Client: The target is a plasmid stabilization system protein from Campylobacterales, or possibly one domain of it. Where does my antibody Fv sit on it?

Target: MQQTPYLSKDFLSQLDAILDFYSKDSIETTRAFYSELVERLKSISYMPYRFRKNKTINREDTRDLIFKGYVVVFRIEQDHIKILAIYKHNLTPYS

Starting design: VH: EVTLKESGPALVKPTQTLTLTCTFSGFSSSLSDVTAGWIRQPPGKALEWLANIFPFDQKVYNPSLKNRLTISKDTSKNQVVLTMTNMDPVDTATYYCARSLGFRKYVWGQGTMVTVSS VL: DIQMTQSPSSLSASVGDRVTITCLASEDINKRLAWYQQKPGKAPKLLIYAADRLQSGVPSRFSGSGSGTDYTLTISSLQPEDFATYYCQQSKSLSLTFGGGTKVEIK

A model of the two together, with the target as the first chain:
Amino acid sequence: MQQTPYLSKDFLSQLDAILDFYSKDSIETTRAFYSELVERLKSISYMPYRFRKNKTINREDTRDLIFKGYVVVFRIEQDHIKILAIYKHNLTPYS
Amino acid sequence: EVTLKESGPALVKPTQTLTLTCTFSGFSSSLSDVTAGWIRQPPGKALEWLANIFPFDQKVYNPSLKNRLTISKDTSKNQVVLTMTNMDPVDTATYYCARSLGFRKYVWGQGTMVTVSS
Amino acid sequence: DIQMTQSPSSLSASVGDRVTITCLASEDINKRLAWYQQKPGKAPKLLIYAADRLQSGVPSRFSGSGSGTDYTLTISSLQPEDFATYYCQQSKSLSLTFGGGTKVEIK
């Protein structure tokens, strides 16, 4: 399993919006969020099935990383991790 | 403070391949975490984006030029490299590298003029 | 590709004038827009990001506004150092695009 994940275009676009949100507070906060996220994404390749299955997509190969109130959706592929999306954790219960 | 400097040939002949290097200094974190890119400007004309490289070596190219462009990182030298094949006189421009801070804020290098002529 | 139509292409103004430059995006870019100032022989300098946020060190006479497809850069009282070419740039798409530029000249 390769340690470096593949970042989808959807994820990159969604991350851009999140970084814009943090930039309103401070550059330091935004840089810290970004650097920590990158390190957490690298860590997914270690025993990636330890993460909970994504309930919406409901596939064994598709899991969630919870990071600072965000959900990072990823897929475990044959030789790498593919990062599919990032969005704010929904605090509203399932309906 | 991070600074960027472009380097490469000032003159390239038509059909040759251009290689440009952007060197980062004052950099406190890994270059692997940096989003960087290249923009060009023909004399007297508008800015044109060429390519970006994202963390984990993910790359996005200007669709009209994608078959001529390659962007890469050399983390051992703190460099981002752009290669553009099959140069033509219409590619004469000032070439800038730029770095995103991951916040839609770009820091630009000073630019390097590349002339394509026989 | 998201096309950026910038207007006017040039304008003449006097010191103290209020100057307005517009950019129209071919689709909703949700305030993913930056404004740059460029003087001859120099790299572009970021003025405004996220449509209406002033970059550090940029004078308060510069302001940005807009949403959706329509965006505006305003210089409330033009100064001698503001004679330059101005560009908008969208970052909603990963394929970035620039407006054609607006040259602000002394009258």

Consultant: It covers a helical surface and a loop near the N-terminus. Every structure and effect here comes from comparing computed models of the interface, not from measurement. H: and L: mark the binder's heavy and light chains, and target residues have no prefix. Numbering is sequential along each chain.

Client: Is the mutant with valine in place of H:Gln58 and tyrosine in place of L:Ala50 a stronger binder than the start?

Consultant: No, it is predicted to be far weaker. H:Gln58 in CDR-H2 rests against Tyr6 and Leu7, while L:Ala50 in CDR-L2 grazes Asp20. The mutant cannot be placed reliably, so contacts cannot tell us which edit hurts. The start remains the running best, the design each mutant builds on.

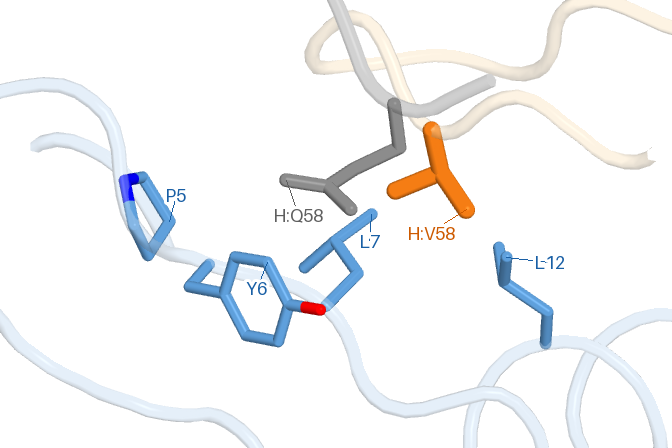
Valine in place of H:Gln58 near Tyr6 and Leu7, with the old side chain gray, the new one orange and target residues blue. Each close-up shows one of several predicted models, with close polar atoms joined by dashes; the discussion ignores those that don't recur across predictions.

Client: Is this binder improved by methionine in place of H:Gln58 and tyrosine in place of L:Arg53?

Consultant: It appears not; predicted binding worsens. Methionine leaves Tyr6 and Leu7 for Leu12. In CDR-L2, tyrosine still touches Lys24 but lacks arginine's hydrogen bonds to the backbone of Ser23 and Lys24. Either loss could matter.

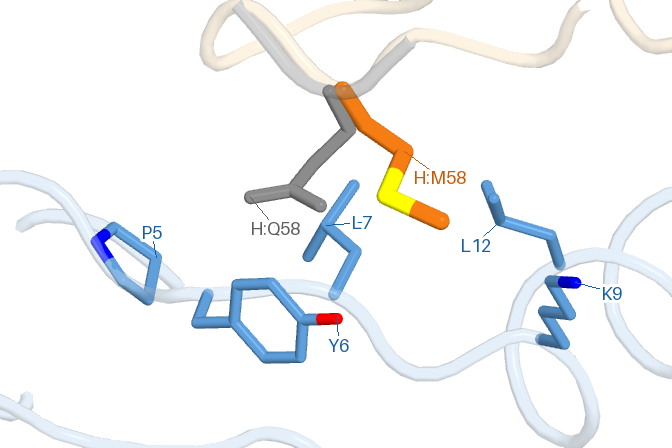
Methionine in place of H:Gln58, with Tyr6, Leu7 and Leu12.

Client: What consequence does leucine in place of H:Lys105 have for binding?

Consultant: Predicted binding becomes far stronger, and this is the new running best. Direct contact doesn't explain it: the CDR-H3 lysine only brushes Ile27, and leucine has no lasting partner. Nearby H:Leu101 gains contact with Ile27, although H:Arg104 loses its salt bridge to Asp16. Removing the charge may help the loop settle against a hydrophobic patch.

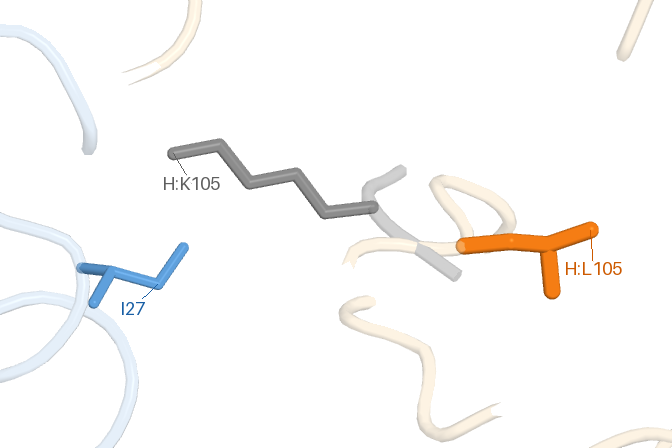
Leucine in place of H:Lys105, with Ile27.

Client: Does phenylalanine in place of H:Pro55, with tryptophan in place of H:Leu101, make a stronger binder than the running best?

Consultant: No, a weaker one in the prediction. Phenylalanine keeps proline's contacts with Tyr34 and Val38 and adds Leu7, Leu15 and Leu41. Tryptophan, however, gives up Ile27, Arg31 and Tyr34 while picking up Ser23. Extra packing in one spot need not improve the whole interface.

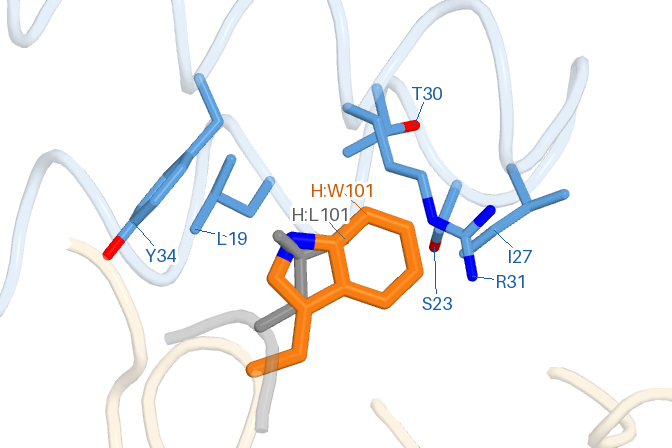
Tryptophan in place of H:Leu101, with Leu19, Ser23, Ile27 and Thr30.

Client: Is the binder improved by aspartate in place of L:Asn30?

Consultant: It appears not; predicted binding hardly changes. Neither residue holds a contact with the target from this CDR-L1 position, so the added charge probably has little to act on. Asparagine stays.

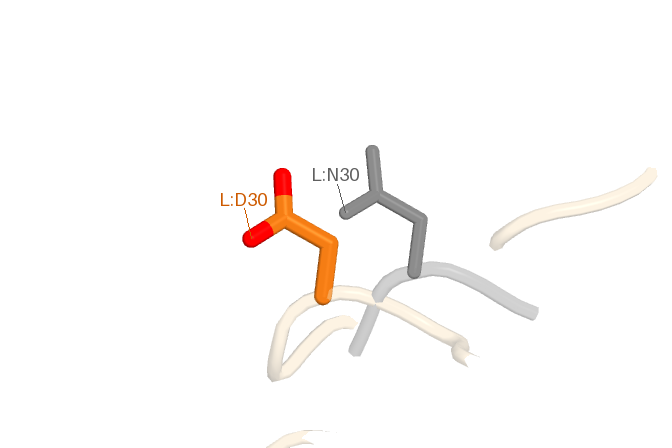
Aspartate in place of L:Asn30, with no target residue close enough to draw.

Client: What does tryptophan in place of H:Leu101 do on its own?

Consultant: Modelled binding becomes weaker. This time the ring keeps Ile27, Thr30, Arg31 and Tyr34 but loses Leu19. H:Asp33 also parts from Val38, and H:Arg104 loses a hydrogen bond to Ser23. The bulk may nudge other contacts out of position.

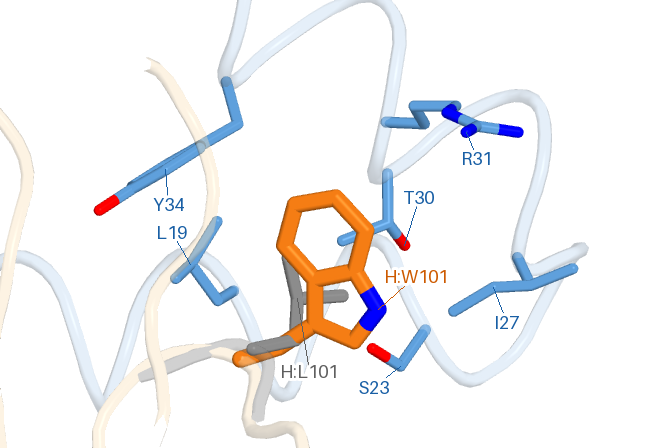
Tryptophan in place of H:Leu101, with Ile27, Thr30, Arg31 and Tyr34.

Client: Is the mutant with lysine in place of H:Leu105 and asparagine in place of L:Ser91 stronger than the running best?

Consultant: No, it is computed to be far weaker. Neither new residue steadily touches the target, whereas the CDR-L3 serine grazes Asp16. H:Leu101 loses Ile27 and Tyr34, which fits the idea that lysine unsettles CDR-H3, though asparagine may contribute.

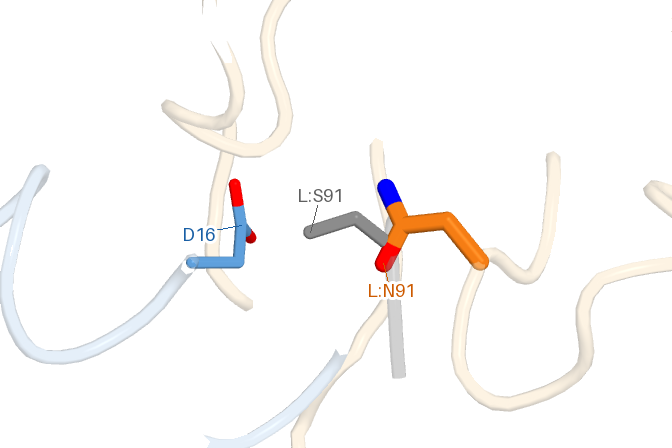
Asparagine in place of L:Ser91, with Asp16.

Client: Is the binder improved by tyrosine in place of H:Phe103 and phenylalanine in place of L:Arg32?

Consultant: It appears not; predicted binding worsens sharply. Tyrosine preserves the packing and backbone hydrogen bond to Asp16. In CDR-L1, phenylalanine lies against Asp16 and Ala17 but cannot replace arginine's salt bridge to Asp16. Covering an acid with a nonpolar ring is a plausible cost, although neither edit is tested alone.

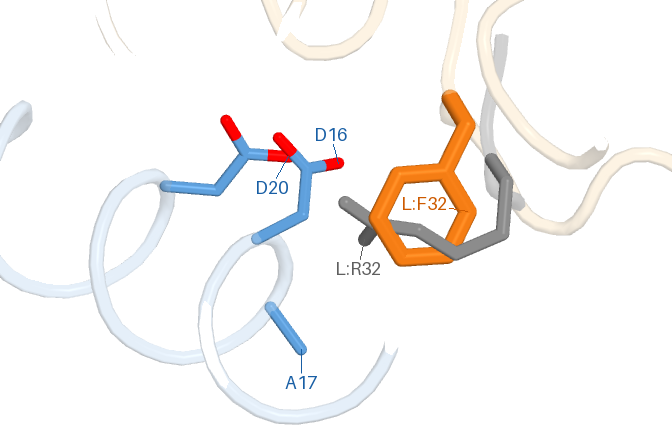
Phenylalanine in place of L:Arg32, with Asp16, Ala17 and Asp20.

Client: What follows from tryptophan in place of H:Phe54 and valine in place of L:Tyr49?

Consultant: Binding is predicted to strengthen, and both edits join the running best. The larger CDR-H2 ring keeps Leu12 and reaches Tyr34. The smaller framework valine keeps Ser23 but releases Asp20. Meanwhile H:Arg104 regains its Asp16 salt bridge, hydrogen-bonds to that residue's backbone and meets Leu19. Broader aromatic packing, more room for the arginine, or both could explain the gain.

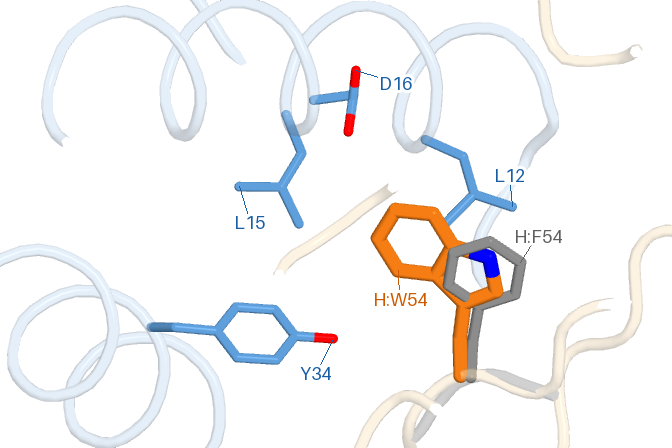
Tryptophan in place of H:Phe54, with Leu12 and Tyr34.

Client: With lysine in place of H:Leu105 and aspartate in place of L:Ser91, is the binder stronger?

Consultant: No, far weaker by prediction. Lysine just reaches Ile27, and aspartate, like serine, skims Asp16. The binder shifts, H:Leu101 loses Ile27 and Thr30, and H:Asp33 loses a salt bridge to Lys42. Lysine is again a suspect, and repulsion between the new aspartate and Asp16 may add to the harm.

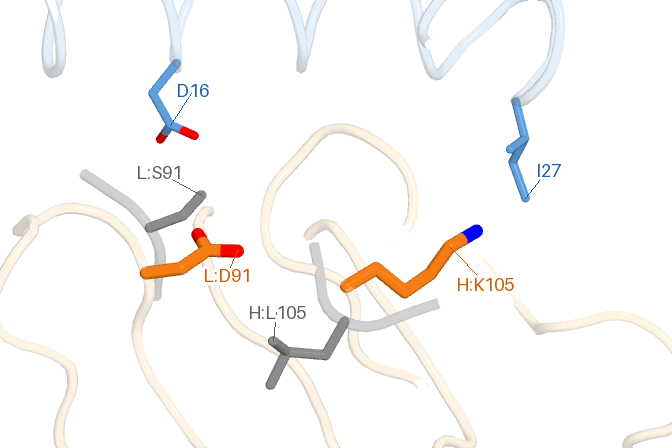
Lysine in place of H:Leu105 and aspartate in place of L:Ser91, with Asp16 and Ile27.

Client: Does glycine in place of H:Leu101 improve the binder?

Consultant: It appears not; modelled binding worsens. Leucine nestles against Ile27, Thr30, Arg31 and Tyr34, while glycine makes only glancing contact with Asp16 and Leu19. Since tryptophan also does worse, this patch seems to suit a medium-sized hydrophobic side chain.

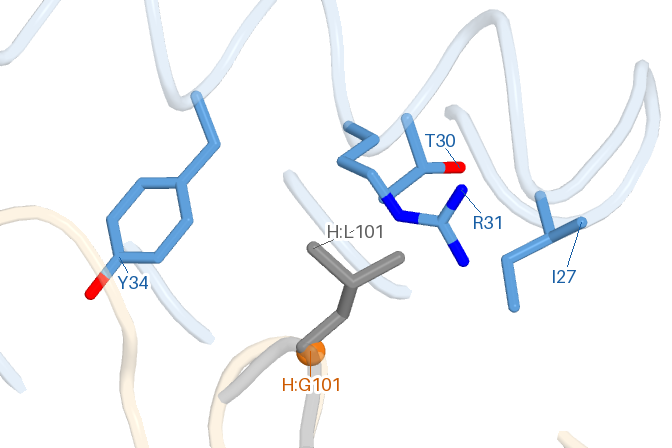
Glycine in place of H:Leu101, with Ile27, Thr30, Arg31 and Tyr34.

Client: What consequence does glutamine in place of H:Phe56 have?

Consultant: Predicted binding becomes weaker. The CDR-H2 ring spans Thr4, Pro5 and Leu7 in the loop and Val38, Leu41 and Lys42 on a helix. Glutamine retains only Thr4 and Leu7, probably because a flexible polar side chain fills this largely nonpolar space poorly.

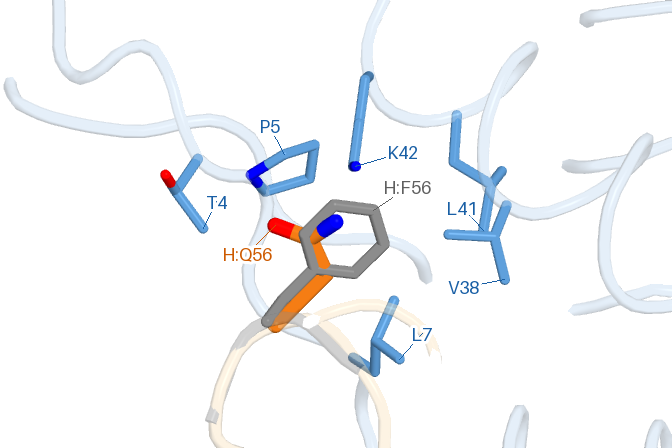
Glutamine in place of H:Phe56, with Thr4, Pro5, Leu7, Val38, Leu41 and Lys42.

Client: Is the mutant with proline in place of H:Ser32 stronger than the running best?

Consultant: No, it is predicted to be about equivalent, so serine stays. This CDR-H1 residue only brushes Lys42, and proline has no persistent contact, so there seems little to lose.

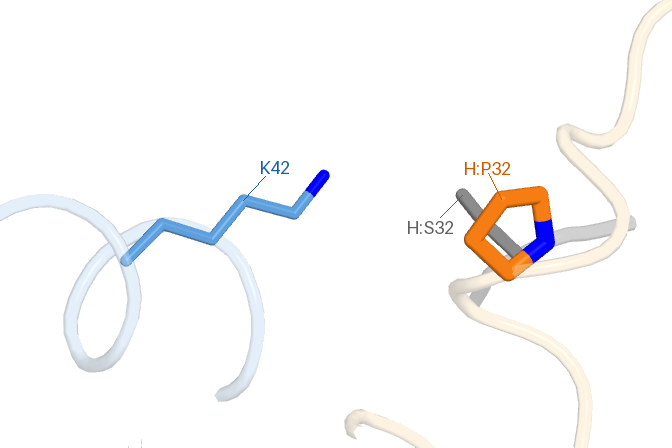
Proline in place of H:Ser32, with Lys42.

Client: Is the binder improved by glutamate in place of H:Gln58 and glycine in place of H:Phe103?

Consultant: It appears so; predicted binding strengthens, and both edits enter the running best. Glutamate keeps the packing on Leu7 and the hydrogen bond to its backbone, but loses Tyr6. Glycine sheds the ring's contact with Asp16 while keeping its own backbone hydrogen bond to it. The backbone of H:Lys59 gains a hydrogen bond to Lys9. That bond or less crowding at Asp16 may help, but neither edit can be credited alone.

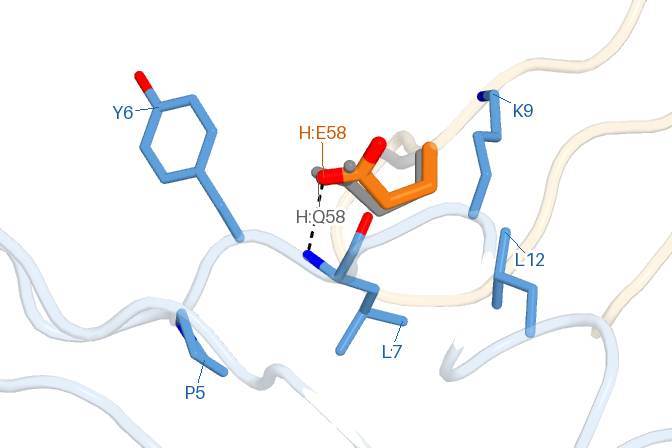
Glutamate in place of H:Gln58, with Tyr6, Leu7 and Lys9.

Client: What effect do serine in place of H:Glu58 and asparagine in place of L:Arg53 have?

Consultant: Essentially none on computed binding, so neither is kept. Serine still touches Leu7 but loses the hydrogen bond. Asparagine stays against Lys24 and adds a hydrogen bond to its backbone. The changes may offset each other.

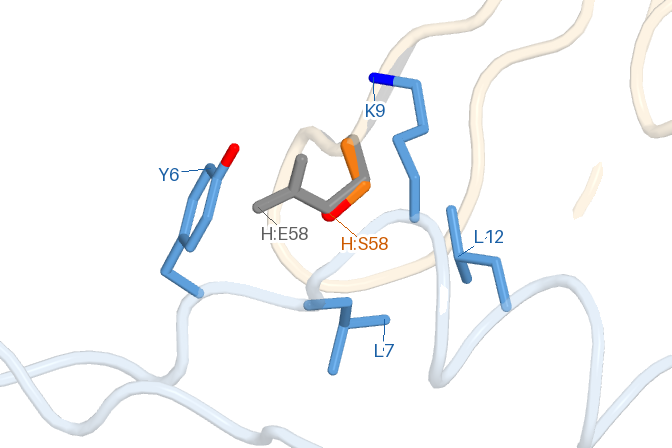
Serine in place of H:Glu58, with Tyr6, Leu7 and Lys9.

Client: Does threonine in place of H:Ser32, with asparagine in place of H:Gly102, give a stronger binder?

Consultant: No, it is expected to be far weaker. Threonine grazes Lys42 just as serine does. Asparagine presses against Asp16 and Leu19, which glycine scarcely reaches, and H:Arg104 loses its salt bridge and hydrogen bond with Asp16 and its contact with Leu19. The likely reading is that asparagine displaces the arginine, though the edits are not separated.

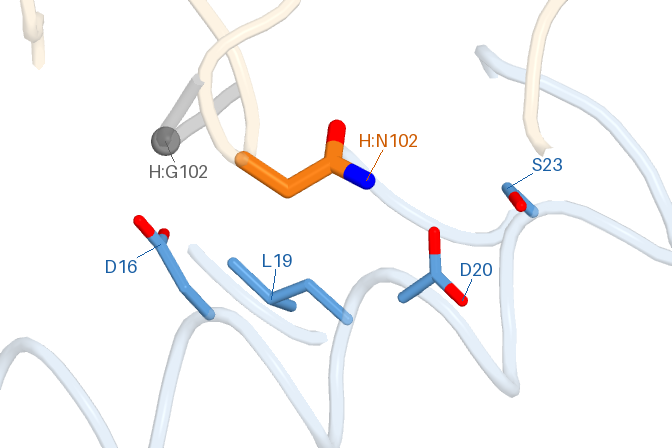
Asparagine in place of H:Gly102, with Asp16 and Leu19.

Client: Which design comes out best overall?

Consultant: The one carrying H:Trp54, H:Glu58, H:Gly103, H:Leu105 and L:Val49. It is predicted to bind far better than the start, with a confidently modelled interface.

Final design: VH: EVTLKESGPALVKPTQTLTLTCTFSGFSSSLSDVTAGWIRQPPGKALEWLANIWPFDEKVYNPSLKNRLTISKDTSKNQVVLTMTNMDPVDTATYYCARSLGGRLYVWGQGTMVTVSS VL: DIQMTQSPSSLSASVGDRVTITCLASEDINKRLAWYQQKPGKAPKLLIVAADRLQSGVPSRFSGSGSGTDYTLTISSLQPEDFATYYCQQSKSLSLTFGGGTKVEIK

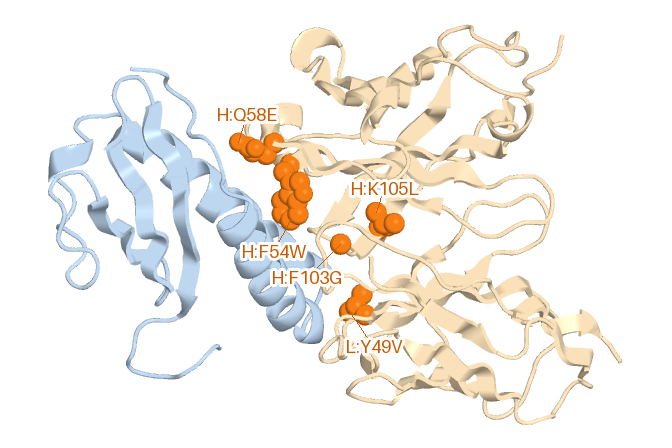
The whole final complex, with the target pale blue, the binder pale orange and side chains that differ from the start as orange spheres.

Client: What does this target want from a binder?

Consultant: The predictions favor aromatic rings in CDR-H2: H:Phe56 between the N-terminal loop and the helix bearing Val38, and H:Trp54 across Leu12 and Tyr34, the latter supported only together with L:Val49. In CDR-H3, they favor medium-sized H:Leu101 against Ile27, Thr30, Arg31 and Tyr34, and leucine over lysine at H:105, even without direct contact.

The acidic Asp16 and Asp20 appear to want positive partners, supplied by H:Arg104 and L:Arg32, with glycines at H:102 and H:103 perhaps leaving them room. H:Glu58, favored jointly with H:Gly103, offers a polar link to the backbone of Leu7.

The predictions argue against tryptophan or glycine at H:101, glutamine at H:56 and lysine at H:105. With less certainty, because the edits come in pairs, they also discourage adding a side chain at H:102 or removing the charge at L:32.